The target is a phage protein from the Tevenvirinae, possibly a single domain of it.

Target sequence: MTDITKQELVWITPIEYADRYIVSAANRYFKADGSELIIPCVRHYSREHHHIIDLLLESGQIQSKMAYDLNQGFIDQYSNYWTRKEALIIATNANQIGRHRPKTWPEDELFSEDLY

The site is mostly loops, presenting Y45, the stretch from K65 to L70, and W105 with its acidic neighbours D108 and E109. Strand residues R28 and E36 and helical H50 also contribute. The binder is an antibody Fv, numbered sequentially along each chain. Its residues carry a VH or VL prefix, and unprefixed residues are the target's.

Starting design: VH: QVQLQQSGAELVRPGASVTLSCKASGYTFTDYEMHWVKQTPVHGLEWIGTILPGLDDIAYNQKFKGKAILTAGKSSSTAYMELRSLTSEDSAVYYCTGLYHSPYYWGQGTLVTVSA VL: DVVMTQTPLSLPVSLGDQASISCRSSQSLQNIDGESALHWYLQKPGQSPNLLIYKVSSRFSGVPDRFSGSGSGTDFTLKISRVEAEDLGVYFCSQASQLPFTFGGGTKLEIK

Predicted complex (target, then binder):
């Protein structure tokens, strides 16, 4: 098991993660030309998000409405997409973890439940 | 505390259908993916498909499209897989699992034996 | 489909030996963020598979630190520094970089 703690994550925060905070979960989808479409969501499987994705799929704007694994991430206040592991570093450094309930497992990945 | 409890072994005739179940406990069923995996000695582990129970969003391995049908009962926290038009090739152990994502656990497996 | 090739297929060991299992993918598993959706499972005799290592090198809860994962791109390795009896079974790698998710053929770790 990785023994990364909140204190260790803050200590090793690279400069590119500094001065950021996580504002939303987000799913990453792909258009027919392979370019990304990053869609914010309350949770990775929230109803509101799903309704939007259905419309995008029906219109041919995205190729699949399933976001999986590394395509289930988060966005910061600058609209940059971060994977669960990257977003955990950012959220820990910004003191966003554990405010509403204990950190979920695994300790080195961010889940929307960790934030709200 | 997380548990995925699968239904019992099935002995079925060729041409029939069978529905397997996977009852989840210890986490919020509708917040996470549920995967189904087939295991045989010849082909090893094969991913069948994924359902997002909160959205009824489904992705299938093309190999199993039309053979397997994934559904979920949200109020019962139970995922289901129907296997149609059974042949001897469908004899296998079938697992429900979170794979690499919460829940990280596998069900105990359900043996399906198709015999005349 | 991404083909996952494991070597060796069988790995006989004495208790206390180091063991090394290779997993090679037919195409890169590295996403645009530099992470790889490469996971390792252990299936002990008579049991379902259990997650051992996720995303190349992260150990699942309760997995001893004698297990380590490494690699990038198309080449990945699982190492066991000192094999114990509880480590015996079949090891599988898998990829979740693209659909369909695919598994390696397995490596049976067994006593000489």

All structures here are computed, so every effect on binding is a prediction rather than a measurement. Each variant is compared with the reference, the best design so far.

## Variant 1: VL S58N

VL S58, in CDR-L2, hydrogen bonds to K85 and D108. Asparagine is predicted to weaken binding, and the reference stays. The variant's pose is uncertain, but a longer side chain may be unable to reproduce serine's short-range bonds.

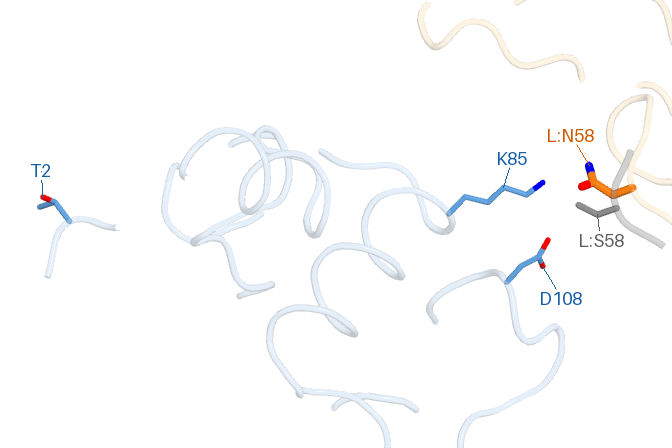
VL S58N near K85 and D108, with the old side chain gray, the new one orange and target residues blue. In every panel, a dashed line is a polar contact in that particular model; the text follows the consensus of the predictions, so the two can differ.

## Variant 2: VL D33L, F60Y, L99R

VL D33 forms a salt bridge with R28, VL F60 lies against W105, and VL L99 meets Y68. The combination ranks lower and is dropped. No reliable pose emerges, so the lost salt bridge is only one suspect.

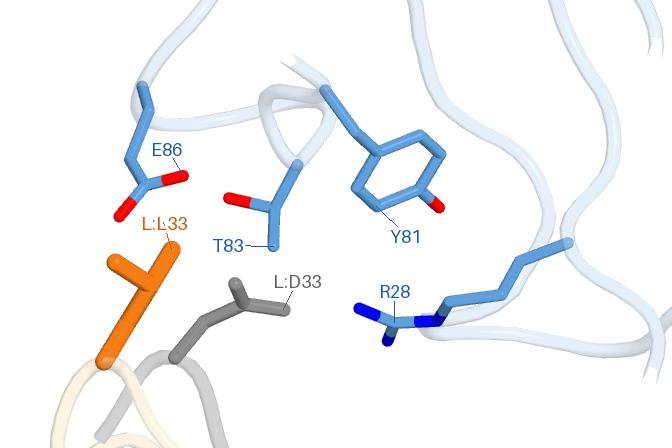
VL D33L, overlaid on the reference pose, near R28, T83 and E86.

## Variant 3: VL N31M

In CDR-L1, VL N31 rests against L70. With methionine the modelled interface deteriorates, so asparagine stays. A greasy side chain might seem suited to a leucine neighbour, and the pose is too uncertain to explain the result.

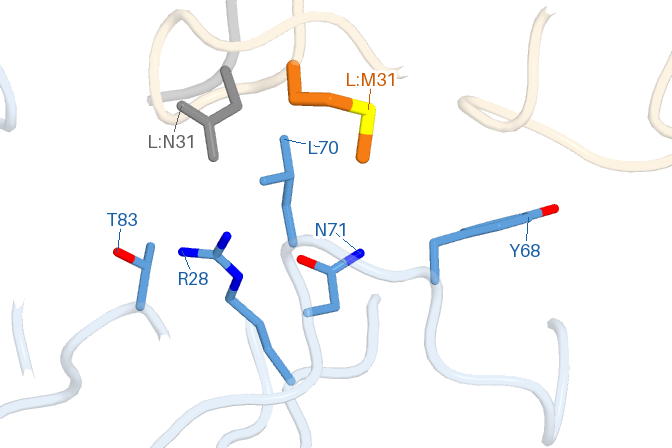
VL N31M near Y68 and L70.

## Variant 4: VH L55Q, D57W and VL S58I

VH L55 contacts Y45 and H50, VH D57 meets H50 and K65, and VL S58 bonds to K85 and D108. This set is predicted to weaken binding and is discarded. Without a dependable pose, any of the changes in polarity or bulk could be responsible.

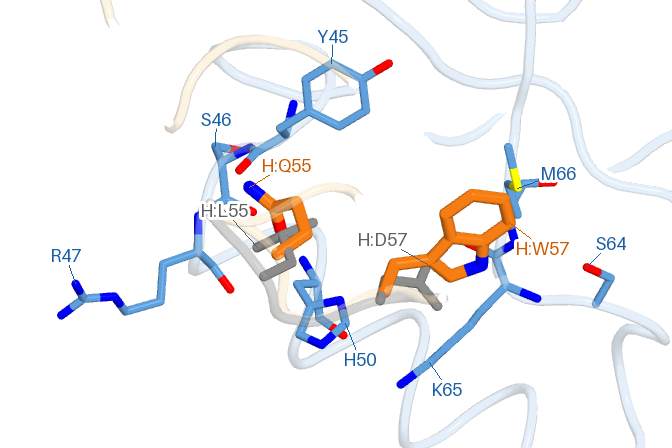
VH D57W and L55Q, overlaid on the reference pose, near Y45, H50 and K65.

## Variant 5: VL I32P, E35L, L99V

VL I32 touches E36, and VL L99 touches Y68. VL E35 lies along L70, T83 and K85, hydrogen bonding to T83. The variant ranks lower, leaving the reference unchanged. Its placement is unresolved; proline could distort CDR-L1, but its effect is not isolated.

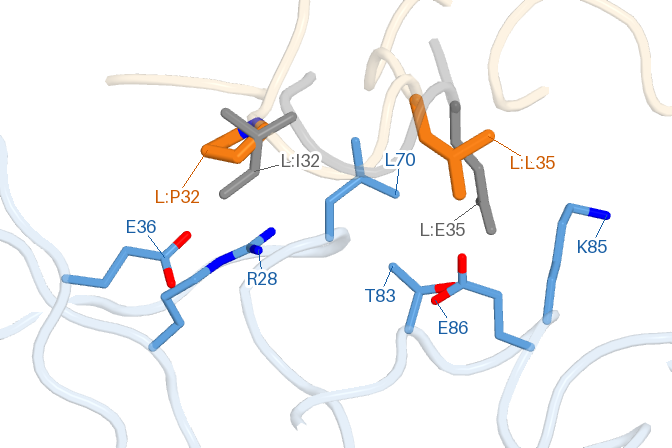
VL E35L and I32P near E36, L70 and T83.

## Variant 6: VL Y54Q, R59S, S97A

Framework residue VL Y54 covers W105 and P106 and hydrogen bonds to D108. VL R59 contacts M1, while VL S97 grazes Y68. The modelled interface deteriorates, and none is kept. Losing the aromatic ring beside W105 is a plausible cause, with no trustworthy pose to confirm it.

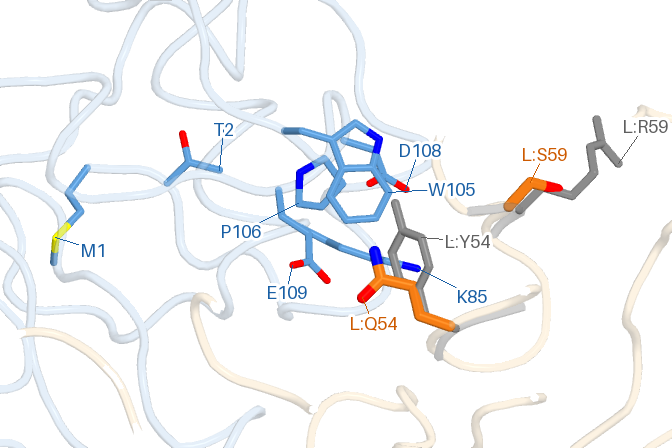
VL Y54Q and R59S near M1, W105, P106 and D108.

## Variant 7: VH A59G and VL S61I, A96I

VH A59 sits against M66, VL S61 meets W105, and VL A96 brushes Y68 and D69. Together the mutations are predicted to strengthen binding, and this becomes the reference. VL I61 contacts W105, VL I96 reaches D69, and glycine largely withdraws from M66. Isoleucine may suit the tryptophan surface better than serine, though the credit cannot be divided.

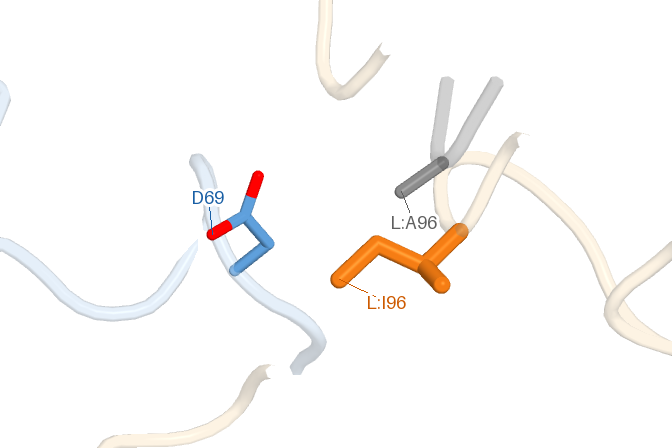
VL A96I beside D69.

## Variant 8: VH L52S, P103V and VL E35L

VH L52 contacts Y45, while VH P103 has no consistent partner. VL E35 touches L70 and bonds to T83, close to the like charge of E86. The variant ranks higher and is carried forward. VH V103 now meets W105, VL L35 keeps the L70 contact, and VH S52 only skims Y45. Added nonpolar contact and relief of repulsion may both help, as may new bonds elsewhere to R47 and T104.

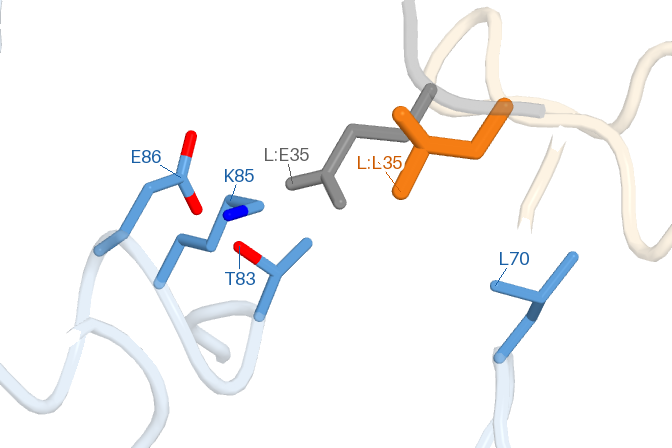
VL E35L near L70, T83 and E86.

## Variant 9: VL I96A

VL I96 by now only grazes Y68. Restoring alanine improves the modelled interface, giving a new reference. Alanine makes no lasting contact, and polar links to R47 and D69 disappear elsewhere, so the contacts do not explain the gain. The result suggests that variant 7 owed its advance to its other mutations.

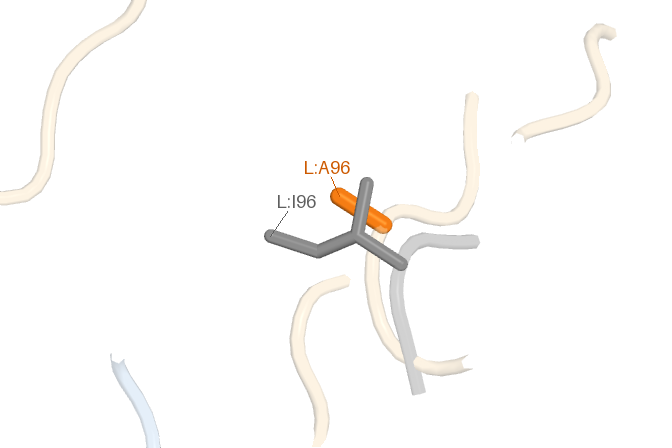
VL I96A, with no target residue close enough to draw.

## Variant 10: VH H101L, S102R and VL S97M

In CDR-H3, VH H101 hydrogen bonds to T104, E113 and the W105 backbone, and lies against F111. VH S102 bonds to E109, and VL S97 brushes L70. The variant ranks lower and is set aside. Leucine shifts toward Y45 and D69, arginine pairs with E113, and methionine meets L70. These gains apparently cannot replace the original hydrogen bonds and the lost contact between VH V103 and W105.

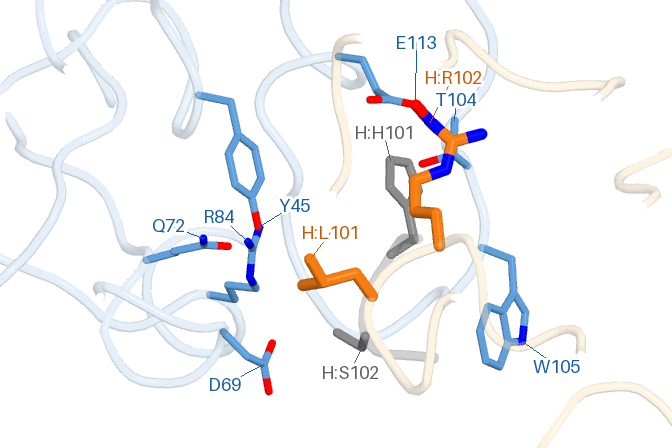
VH H101L and S102R near Y45, D69, T104 and E113.

## Variant 11: VH L99F and VL K55N, I61T

VL K55 forms salt bridges with D69 and E109, VL I61 rests on W105, and VH L99 skims D69. Predicted binding weakens sharply, so the reference stands. Phenylalanine contacts D69, but asparagine and threonine hardly reach their partners. Removing the positive charge between acidic residues is probably costly, although it is not tested alone.

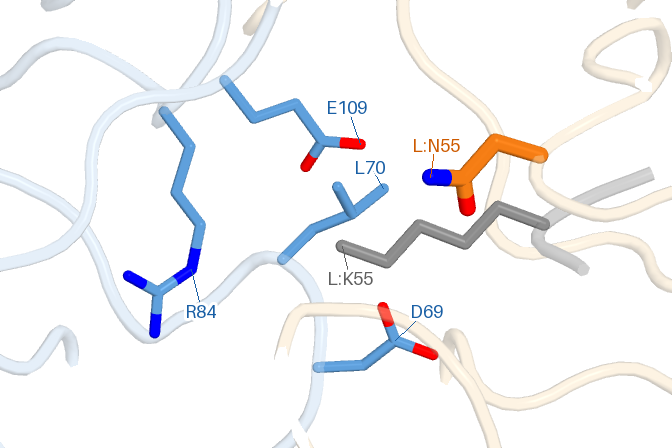
VL K55N near D69 and E109.

## Variant 12: VL L99V

VL L99, in CDR-L3, lies against Y68. The modelled interface improves with valine, which joins the reference. The Y68 contact persists, while VH S52 settles against Y45 and VH L99 against D69. The shorter side chain may allow closer seating. This mutation was also in variant 5, showing how a group can hide a change that helps in another setting.

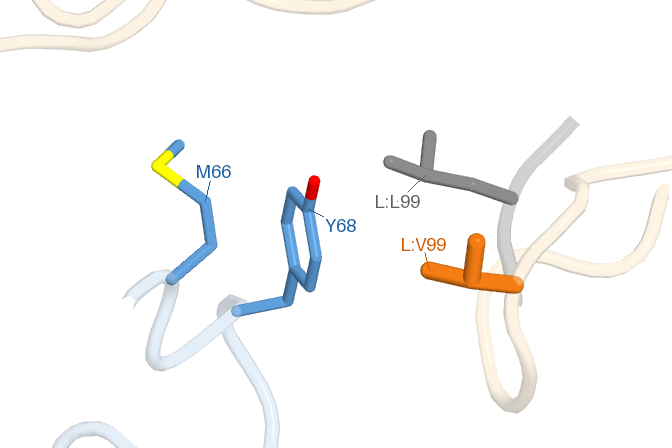
VL L99V near M66 and Y68.

## Variant 13: VH D57S and VL S97R

VH D57 hydrogen bonds to H50 and forms a salt bridge with K65, despite lying near D54. VL S97 lightly touches L70. The pair ranks far lower and is not retained. Serine still touches K65 but loses both polar interactions, and arginine finds no stable partner. The aspartate's bonds likely outweigh its repulsion from D54, though arginine may share the blame.

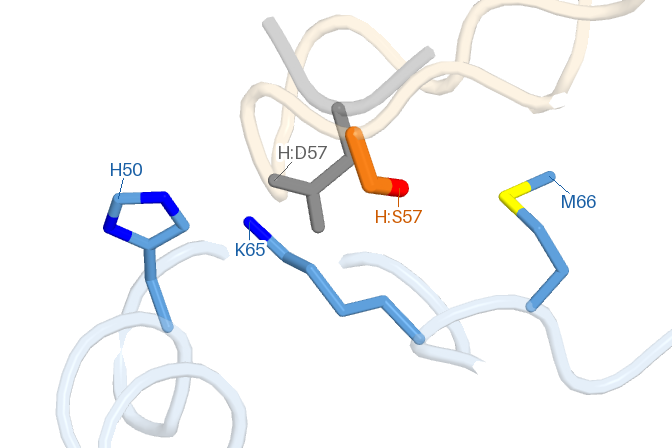
VH D57S near H50 and K65.

## Variant 14: VH L55I, L99Y

VH L55 spans Y45, R47 and H50, and VH L99 contacts D69. Predicted binding is essentially unchanged, and the reference is kept. Tyrosine adds hydrogen bonds to D69 and R84, while isoleucine loses R47 and VH D57 fits less closely against H50. Gains and losses may cancel.

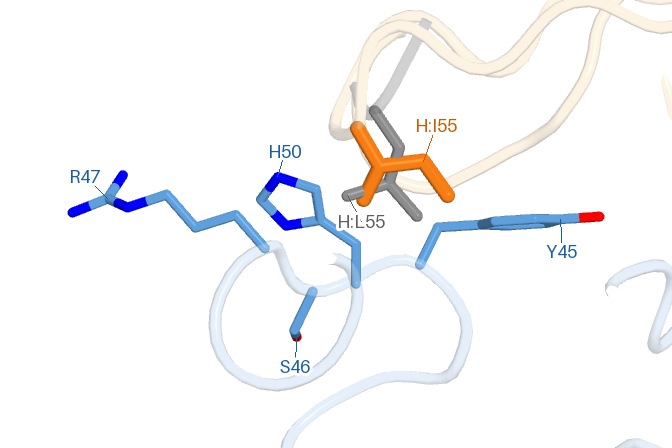
VH L55I near Y45, R47 and H50.

## Variant 15: VL I32R, F60S

VL I32 only brushes R28 and E36, and VL F60 lies against W105. The pair is predicted to strengthen binding and becomes the reference. Arginine extends along R28 and F30 to form a salt bridge with E36, while serine retains little contact with W105. Arginine's reach and charge are the likelier explanation, though neither mutation is tested separately.

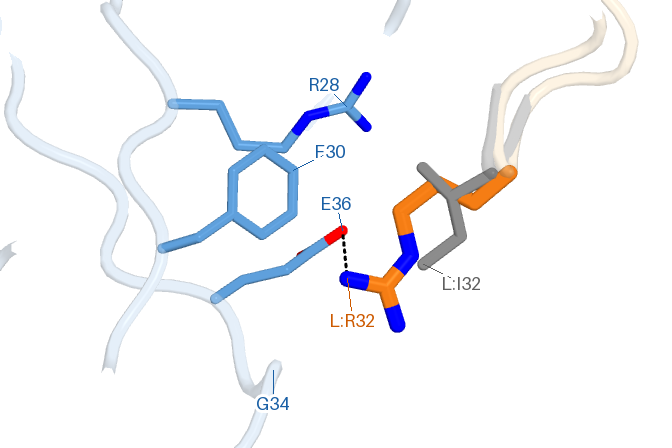
VL I32R near R28, F30 and E36.

## Variant 16: VH I58P and VL L35F

VH I58 grazes M66, and VL L35 sits against L70 and T83. The modelled interface deteriorates markedly, and both are discarded. Phenylalanine keeps those contacts and adds Q7, proline has no steady partner, and VH E33 and VH L55 lose their fit against Y45. Proline may disturb CDR-H2, or the larger ring may displace the Fv.

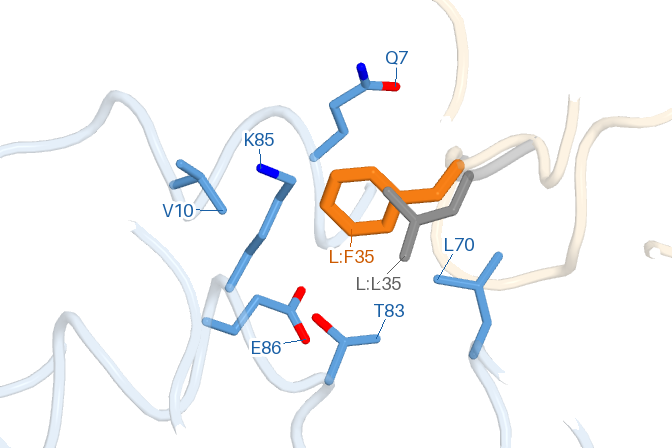
VL L35F near Q7, L70 and T83.

## What the predictions favor

The best design is variant 15, which ranks far higher than the start and has a confidently modelled interface. It carries VH L52S, A59G and P103V with VL I32R, E35L, F60S, S61I and L99V.

Final design: VH: QVQLQQSGAELVRPGASVTLSCKASGYTFTDYEMHWVKQTPVHGLEWIGTISPGLDDIGYNQKFKGKAILTAGKSSSTAYMELRSLTSEDSAVYYCTGLYHSVYYWGQGTLVTVSA VL: DVVMTQTPLSLPVSLGDQASISCRSSQSLQNRDGLSALHWYLQKPGQSPNLLIYKVSSRSIGVPDRFSGSGSGTDFTLKISRVEAEDLGVYFCSQASQVPFTFGGGTKLEIK

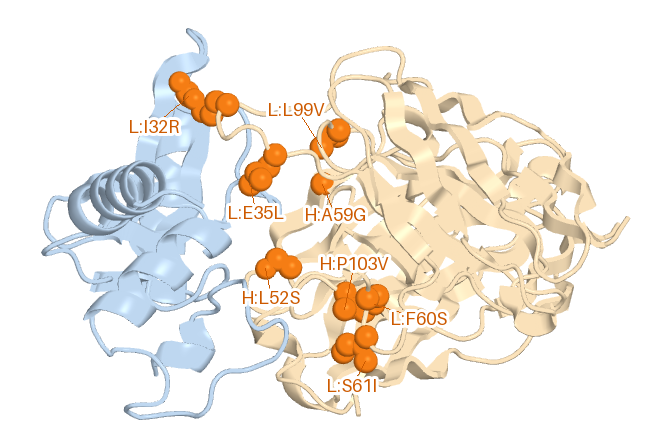
The final complex, with the target pale blue, the binder pale orange and side chains changed from the start as orange spheres.

The predictions favor complementary charges across the site: VL K55 between D69 and E109, VH D57 at K65 and H50, VL D33 at R28, and VL R32 at E36. They also favor nonpolar or aromatic cover for exposed hydrophobic residues: VH V103, VL Y54 and VL I61 on W105, VH L55 on Y45, VL L35 on L70, and a compact VL V99 on Y68. VH H101 and VH S102 supply hydrogen bonds to the stretch from T104 to E109.

Single mutations argue for keeping VL S58 and VL N31, and against extra bulk at VL positions 96 and 99. Grouped mutations give more tentative warnings against removing the salt bridges, replacing the CDR-H3 hydrogen bonds, or introducing proline at VL 32 or VH 58.